The target is a bacterial two-component system response regulator.

Target sequence: MKKILIVEDQEEIRELIRVTLEFDDYDIQEAPNGDEGLRKAASFRPDLILLDVMMPGGLNGLQVCQRIKSDAALKRTKVILLTARGQEADRQAGLQAGADEYLIKPFSPLELMKVIGKVIR

Starting minibinder sequence: MSKEEEIELKKKEALEEFKQGSGKEQMELIEEGREKVKESIENGDSEEVVEENIRKAELLERQLKLMPKILLKEVEREQ

Co-folded model of the target and the binder:
Amino acid sequence: MKKILIVEDQEEIRELIRVTLEFDDYDIQEAPNGDEGLRKAASFRPDLILLDVMMPGGLNGLQVCQRIKSDAALKRTKVILLTARGQEADRQAGLQAGADEYLIKPFSPLELMKVIGKVIR
Amino acid sequence: MSKEEEIELKKKEALEEFKQGSGKEQMELIEEGREKVKESIENGDSEEVVEENIRKAELLERQLKLMPKILLKEVEREQ
Repeated sequence: MKKILIVEDQEEIRELIRVTLEFDDYDIQEAPNGDEGLRKAASFRPDLILLDVMMPGGLNGLQVCQRIKSDAALKRTKVILLTARGQEADRQAGLQAGADEYLIKPFSPLELMKVIGKVIR
Repeated sequence: MSKEEEIELKKKEALEEFKQGSGKEQMELIEEGREKVKESIENGDSEEVVEENIRKAELLERQLKLMPKILLKEVEREQ
């Protein structure tokens, strides 16, 4: 059973992602911000993190991605960045930080599942 | 046109695009899901299979409720 962590501050987007993932057998955890996302990544050791770039407050998604990819305990963890339309610089920075794929918001459930299939089996 | 009127126009445009695109696709998936539930009952499939098809059909409808709410919030944030 693949482990997926959803890191997203907007409740409706987090819910859409969870509902979409419930079509398959995944072990799912959620985090509403970057700090909790890192704590759960360390304890949950997910196979995939769906990570919003634009999160207010503490760590943003680019900072979270960089920390995940530099953590030897999480070297197998895949990261899909969720970016806003028109945020090409954030996409490039995320890819340079080691993100495995990206998805532009707003996305359909089908688009989400397609991108997930590219990074996990 | 005021800022508020501009935002409302963009919302209308986004909803129309949704109805013709991902919203239409989602409605088609919902209809397919309803048909699968009906077929599994008519075929005498196990209770587990029928219940799983019902669960999946409900997930598709929950997705449809969330999609326009997310879309409209994103339009507002872009302003």

All structures and binding outcomes described here come from computation, and none has been measured in an experiment.

What does Q63L, in the binder's second helix, do to the starting design?

It is predicted to diminish binding greatly. The binder's Gln63 lies against the target's Leu16, Val19 and Pro109 and hydrogen-bonds to Thr20, whereas the mutant cannot be placed on the target with confidence. Leucine suits nonpolar neighbors but cannot form that hydrogen bond, which suggests that the polar amide helps position the helix. Gln63 stays.

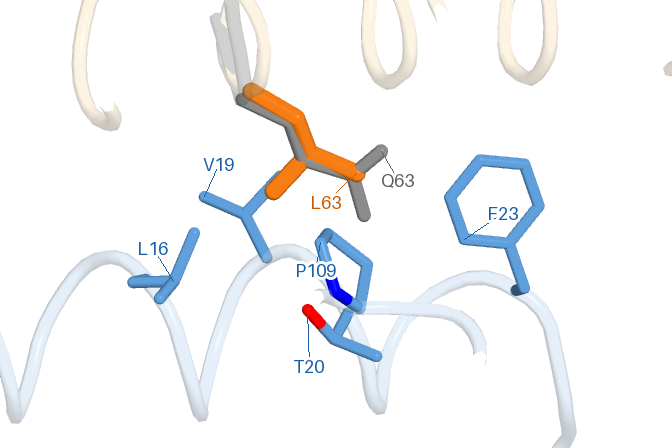
Q63L is shown with target Leu16, Val19, Thr20, Phe23 and Pro109, with the old side chain gray, the new one orange and target residues blue. Dashes in these pictures mark polar contacts in a single prediction; some don't hold up in repeat predictions, and the text doesn't count them.

How does a mutant combining E25D, R55G and L60A fare?

It scores far below the starting design and has no reliable bound position. Originally, binder Glu25 grazes target Leu110, Arg55 hydrogen-bonds to the backbone of target Glu22, and Leu60 rests on target Phe23. All three side chains become shorter, and glycine can also loosen a helix, so several causes are plausible.

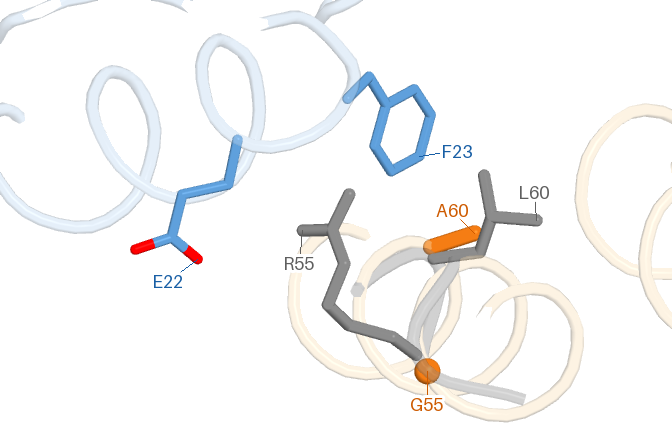
R55G and L60A appear beside target Glu22 and Phe23.

What happens when L60W puts a larger side chain at position 60?

Predicted binding is sharply diminished. The binder's Leu60 contacts target Phe23, but with tryptophan no convincing complex emerges. Although aromatic rings often pair well, the bulky indole may not fit the space that leucine occupies.

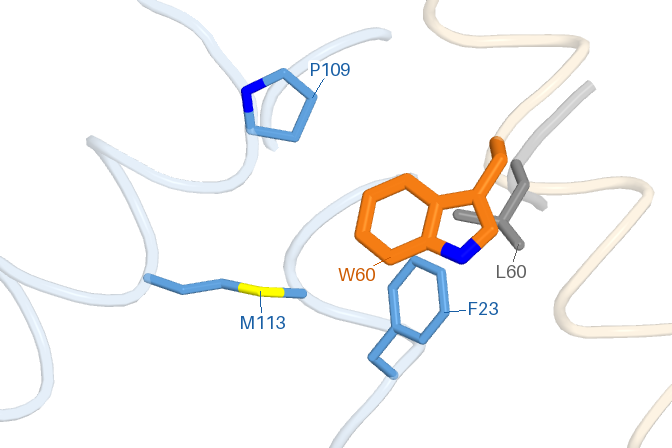
L60W is drawn with target Phe23, Pro109 and Met113.

Where does a mutant carrying E28K, Q63L and L71A stand?

It scores far below the starting design, and its placement is uncertain. Before mutation, binder Glu28 has no steady contact with the target, and Leu71 only brushes target Pro106. Q63L again removes the hydrogen bond to target Thr20 and could account for the drop by itself, leaving the effects of its companions unknown.

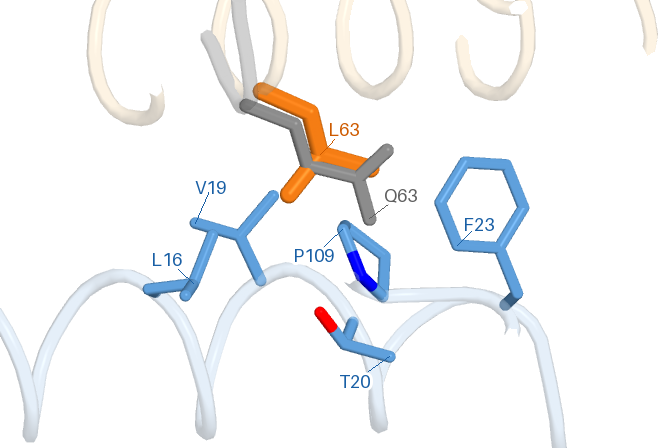
The Q63L site is seen among target Leu16, Val19, Thr20, Phe23 and Pro109.

What follows from making S22P, R55A and L66F together?

The combination is predicted to diminish binding severely. In the starting binder, Ser22 lightly touches target Ser108, Arg55 bonds to the backbone of target Glu22, and Leu66 sits against target Glu12, Glu15 and Leu16. The mutant's contacts cannot be assigned. Proline may distort the first helix, alanine gives up a side-chain hydrogen bond, and phenylalanine may crowd its site.

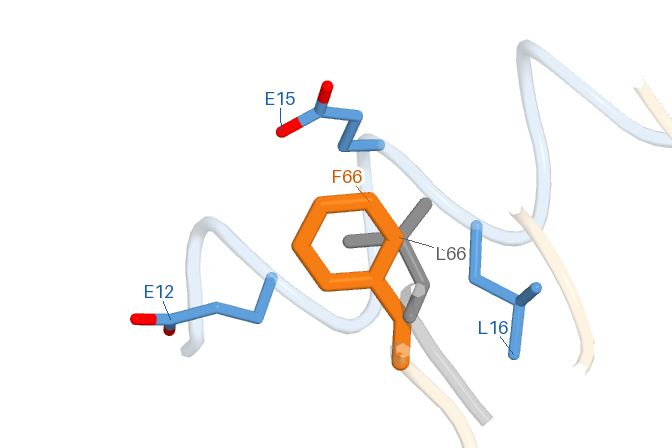
L66F is shown next to target Glu12, Glu15 and Leu16.

How do E25W, Q63H and R77Y affect the design?

This mutant scores far below the starting design, with no dependable binding geometry. Rings replace binder Glu25, at the edge of target Leu110, Gln63, bonded to target Thr20, and Arg77, near the like-charged target Lys105. Histidine may not reproduce glutamine's reach, and any relief of charge repulsion fails to rescue the combination.

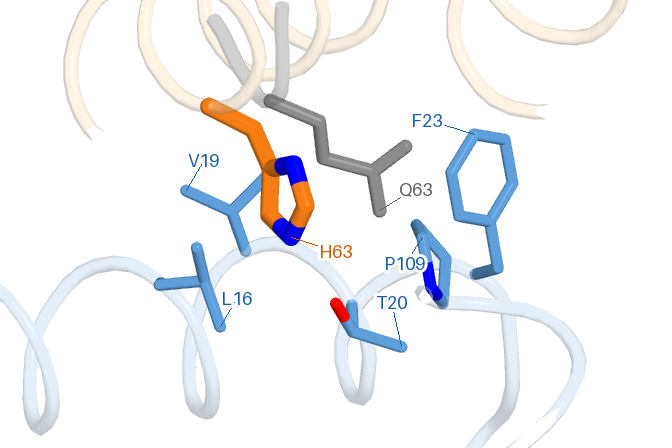
Q63H appears with target Leu16, Val19, Thr20, Phe23 and Pro109.

What is the effect of L29F, L71F and K73H?

They are predicted to diminish binding. Binder residue 29 moves from target Leu110 to Phe23 and Met113, while Phe71 settles onto target Pro106, which leucine only skimmed. Binder His73 hydrogen-bonds to target Gln10, replacing lysine's packing and salt bridge with target Glu12.

Elsewhere, binder Phe18 gains contact with target Ser108, and binder Glu25 with target Leu110 and Lys114, but binder Leu66 and Ile70 both lose target Glu12. The losses around Glu12 may outweigh the gains, so new contacts alone do not establish an improvement.

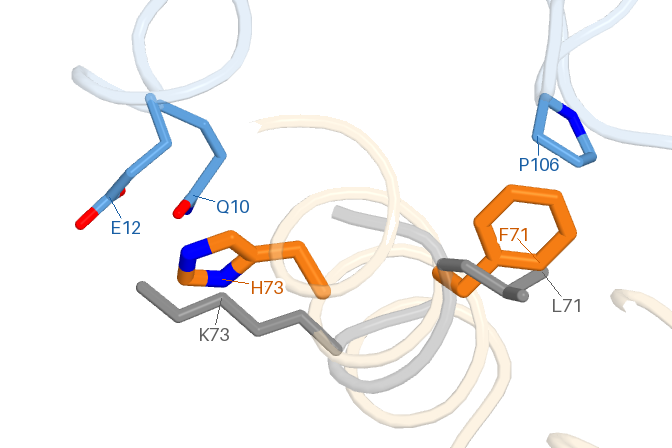
K73H and L71F are drawn with target Gln10, Glu12 and Pro106.

How does the binder respond to R55K, Q63L and M67Y?

It scores far below the starting design and finds no well-defined place on the target. The original side chains bond to the backbone of target Glu22, bond to target Thr20 and lean on target Pro109, respectively. Since Q63L is already damaging alone, this says little about lysine at 55 or tyrosine at 67.

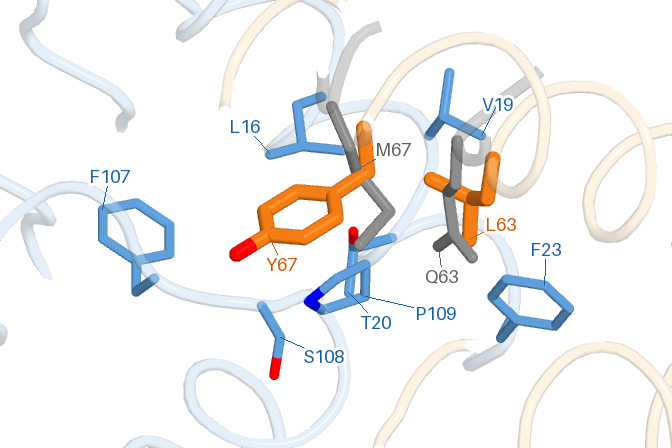
Q63L and M67Y are shown with target Leu16, Val19, Thr20, Phe23, Phe107, Ser108 and Pro109.

What do S22H, K56L and L66Y do as a group?

Together they are predicted to diminish binding greatly, leaving the complex unresolved. Binder Ser22 starts out barely reaching target Ser108, Lys56 lies along target Phe23, and Leu66 meets target Glu12, Glu15 and Leu16. Both mutants with a ring at 66 fare poorly, hinting at limited room, though each carries other mutations.

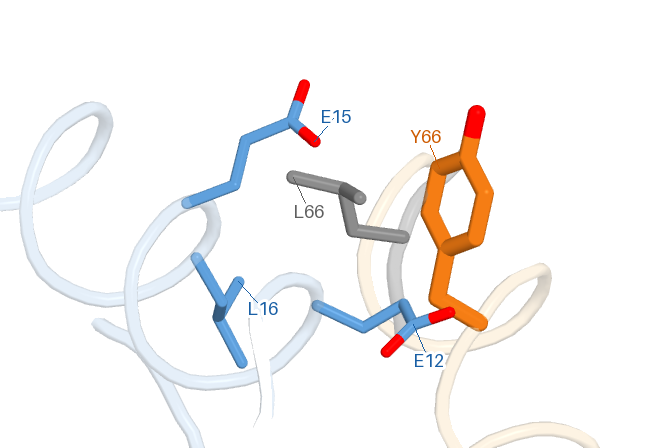
L66Y is seen beside target Glu12, Glu15 and Leu16.

How does the set Q26H, L59F and K73L compare with the best design so far?

It scores far below that design, which is still the starting one. Binder Gln26 originally grazes target Pro109, Leu59 fits against target Val19, Glu22 and Phe23, and Lys73 forms a salt bridge with target Glu12. Crowding at 59 is one possibility, but without a trustworthy model of the mutant complex, the cause remains open.

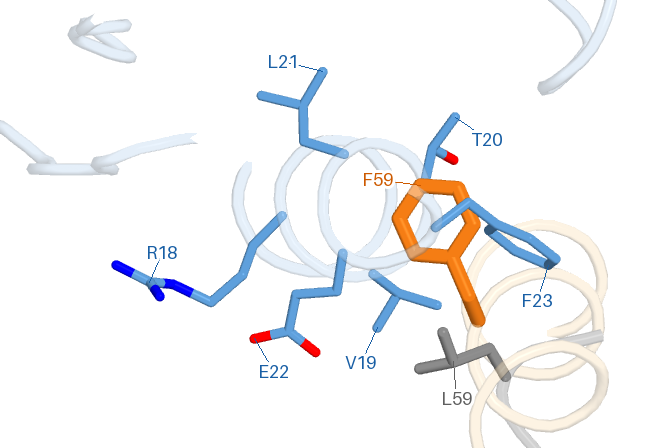
L59F, overlaid on the earlier design's pose, is shown with target residues Arg18 through Phe23.

What comes of combining Q26F, R62H and I70V?

The mutant scores below the starting design, and how it would dock is unclear. Besides altering binder Gln26 near target Pro109, it replaces Arg62, which pairs with target Glu15 and touches Val19, and trims Ile70, which contacts target Glu12, Ile13 and Leu16. Short, mostly neutral histidine is unlikely to keep the salt bridge, but its effect is not isolated.

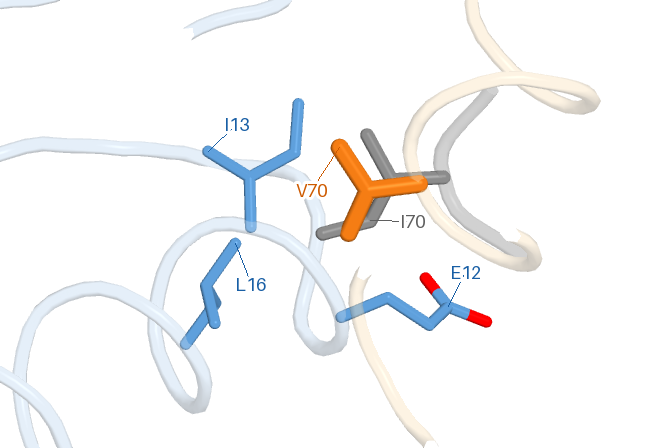
I70V appears with target Glu12, Ile13 and Leu16.

What does Q26I do by itself?

It is predicted to diminish binding steeply, and no credible bound arrangement remains. Binder Gln26 makes only glancing contact with target Pro109, so the contacts do not explain a loss this large. Polar, flexible glutamine may suit this part of the first helix better than branched isoleucine does.

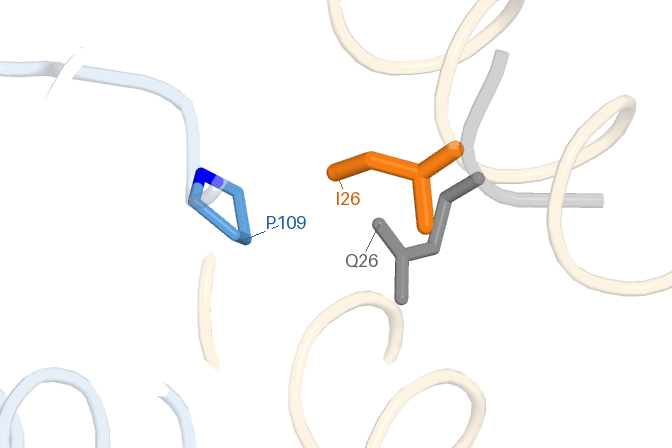
Q26I is drawn near target Pro109.

How do R62H, Q63L and M67V work out together?

The mutant scores far below the starting design and cannot be reliably positioned. It changes the binder side chains that form the salt bridge to target Glu15, the hydrogen bond to target Thr20 and part of the packing on target Pro109. The outcome matches that of every earlier mutant containing Q63L.

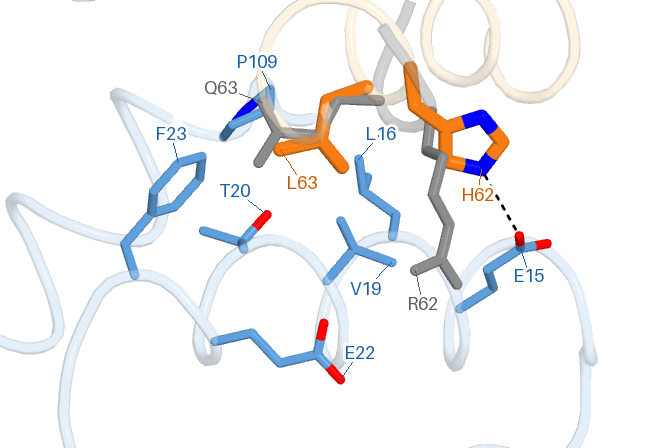
Q63L and R62H are shown with target Glu15, Leu16, Val19, Thr20, Glu22, Phe23 and Pro109.

What happens with E6K, R62K and I70V?

This combination is predicted to boost binding, and all three mutations carry forward into the best design so far. Binder residue 6 has no steady target contact before or after. Lys62 keeps arginine's contact with target Val19 but lacks its salt bridge to Glu15, while Val70 retains target Glu12, Ile13 and Leu16. Nearby, binder Leu66 trades target Glu12 for Val19, and binder Leu59 loses Val19.

The smaller side chains may let the helix seat differently, but the contacts do not clearly explain the gain. No single mutation earns the credit, and I70V also appears in an earlier, lower-scoring mutant.

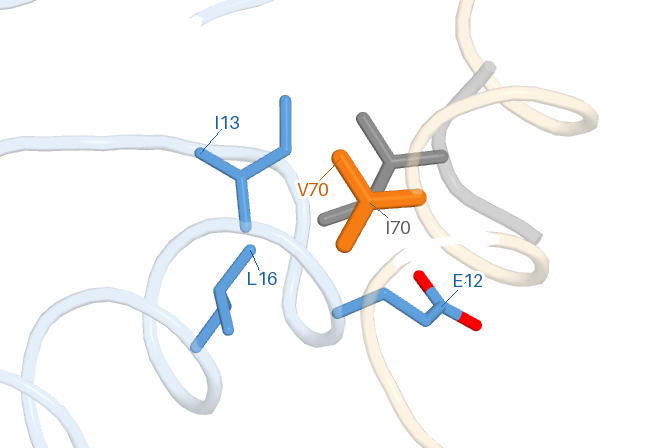
The I70V site is seen against target Glu12, Ile13 and Leu16.

How does L60W fare in this new background?

It scores far below the best design so far, so Leu60 stays. Binder Trp60 keeps leucine's contact with target Phe23 and also reaches Met113. Binder Glu17 gains a salt bridge to target Arg85, and Gln26 gains packing on target Pro109. However, binder Gln63 shifts from target Phe23 to Val19, Leu66 loses target Val19, and Met67 loses target Pro109. The large ring appears to displace its neighbors, consistent with the earlier L60W result.

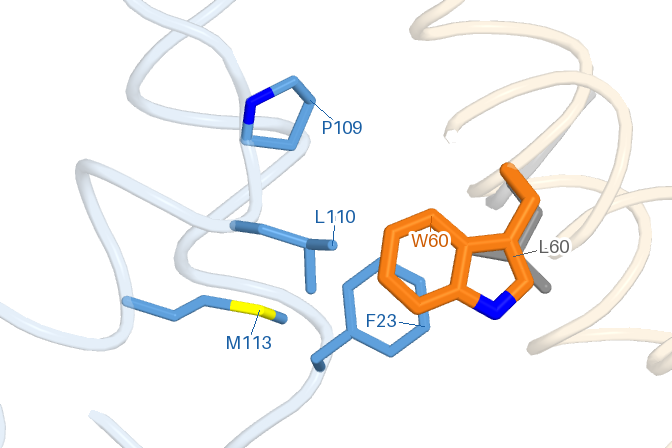
L60W appears among target Phe23, Pro109, Leu110 and Met113.

What does K73I do to the best design so far?

It is predicted to boost binding and is kept. In this background, binder Lys73 touches target Glu12 without the salt bridge it had at the start. Ile73 preserves that contact and adds target Gln10. With no ion pair to sacrifice, a compact nonpolar side chain may fit better against the carbon portions of these polar residues. Histidine and leucine at 73 came with other mutations and replaced a lysine that still had its salt bridge, so they are not direct comparisons.

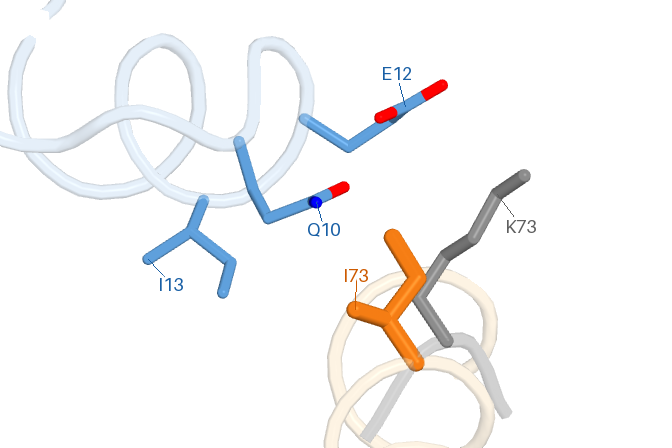
K73I is drawn with target Gln10, Glu12 and Ile13.

What is the result of adding R77F?

The mutant scores far below the best design so far and loses its well-defined placement. By this stage, binder Arg77 forms salt bridges with target Glu8, Asp9 and Asp52 and hydrogen-bonds to the backbone of target Met54. Phenylalanine can supply neither interaction. Attraction to this acidic cluster apparently outweighs repulsion from the nearby target Lys105.

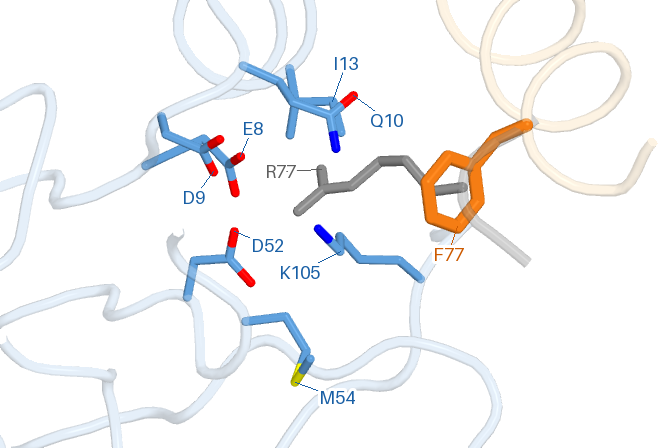
R77F is shown with target Glu8, Asp9, Gln10, Ile13, Asp52, Met54 and Lys105.

The best design overall carries E6K, R62K, I70V and K73I. It scores far above the starting design, and its interface is predicted with confidence.

Final sequence: MSKEEKIELKKKEALEEFKQGSGKEQMELIEEGREKVKESIENGDSEEVVEENIRKAELLEKQLKLMPKVLLIEVEREQ

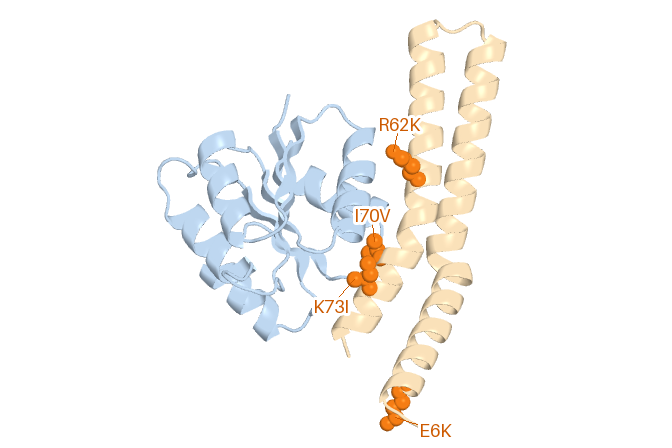
The final complex is shown with the target pale blue, the binder pale orange and the side chains changed by E6K, R62K, I70V and K73I as orange spheres.

For this target, the predictions favor a helix that combines moderately sized nonpolar side chains with specific polar anchors. Single mutations give the clearest support for binder Gln63, whose amide bonds to target Thr20 amid nonpolar neighbors, and Arg77, whose positive charge meets target Glu8, Asp9 and Asp52. They also favor Leu60 against target Phe23, Ile73 against target Gln10 and Glu12, and keeping Gln26 in the first helix.

The remaining preferences rest on modelled contacts and combined mutations. Binder Leu59, Leu66, Met67 and Val70 cover the target surface around Ile13, Leu16, Val19, Phe23 and Pro109, helped by the long side chains of binder Lys56 and Lys62. Around them, binder Leu29 meets target Leu110, Leu71 meets target Pro106, Arg55 bonds to the backbone of target Glu22, and Glu74 pairs with target Lys105.

The predictions argue against leucine at 63, phenylalanine at 77, tryptophan at 60 and isoleucine at 26, and more tentatively against aromatic rings at 59 and 66. They favor preserving the polar anchors and adjusting the surrounding fit with aliphatic side chains of modest size.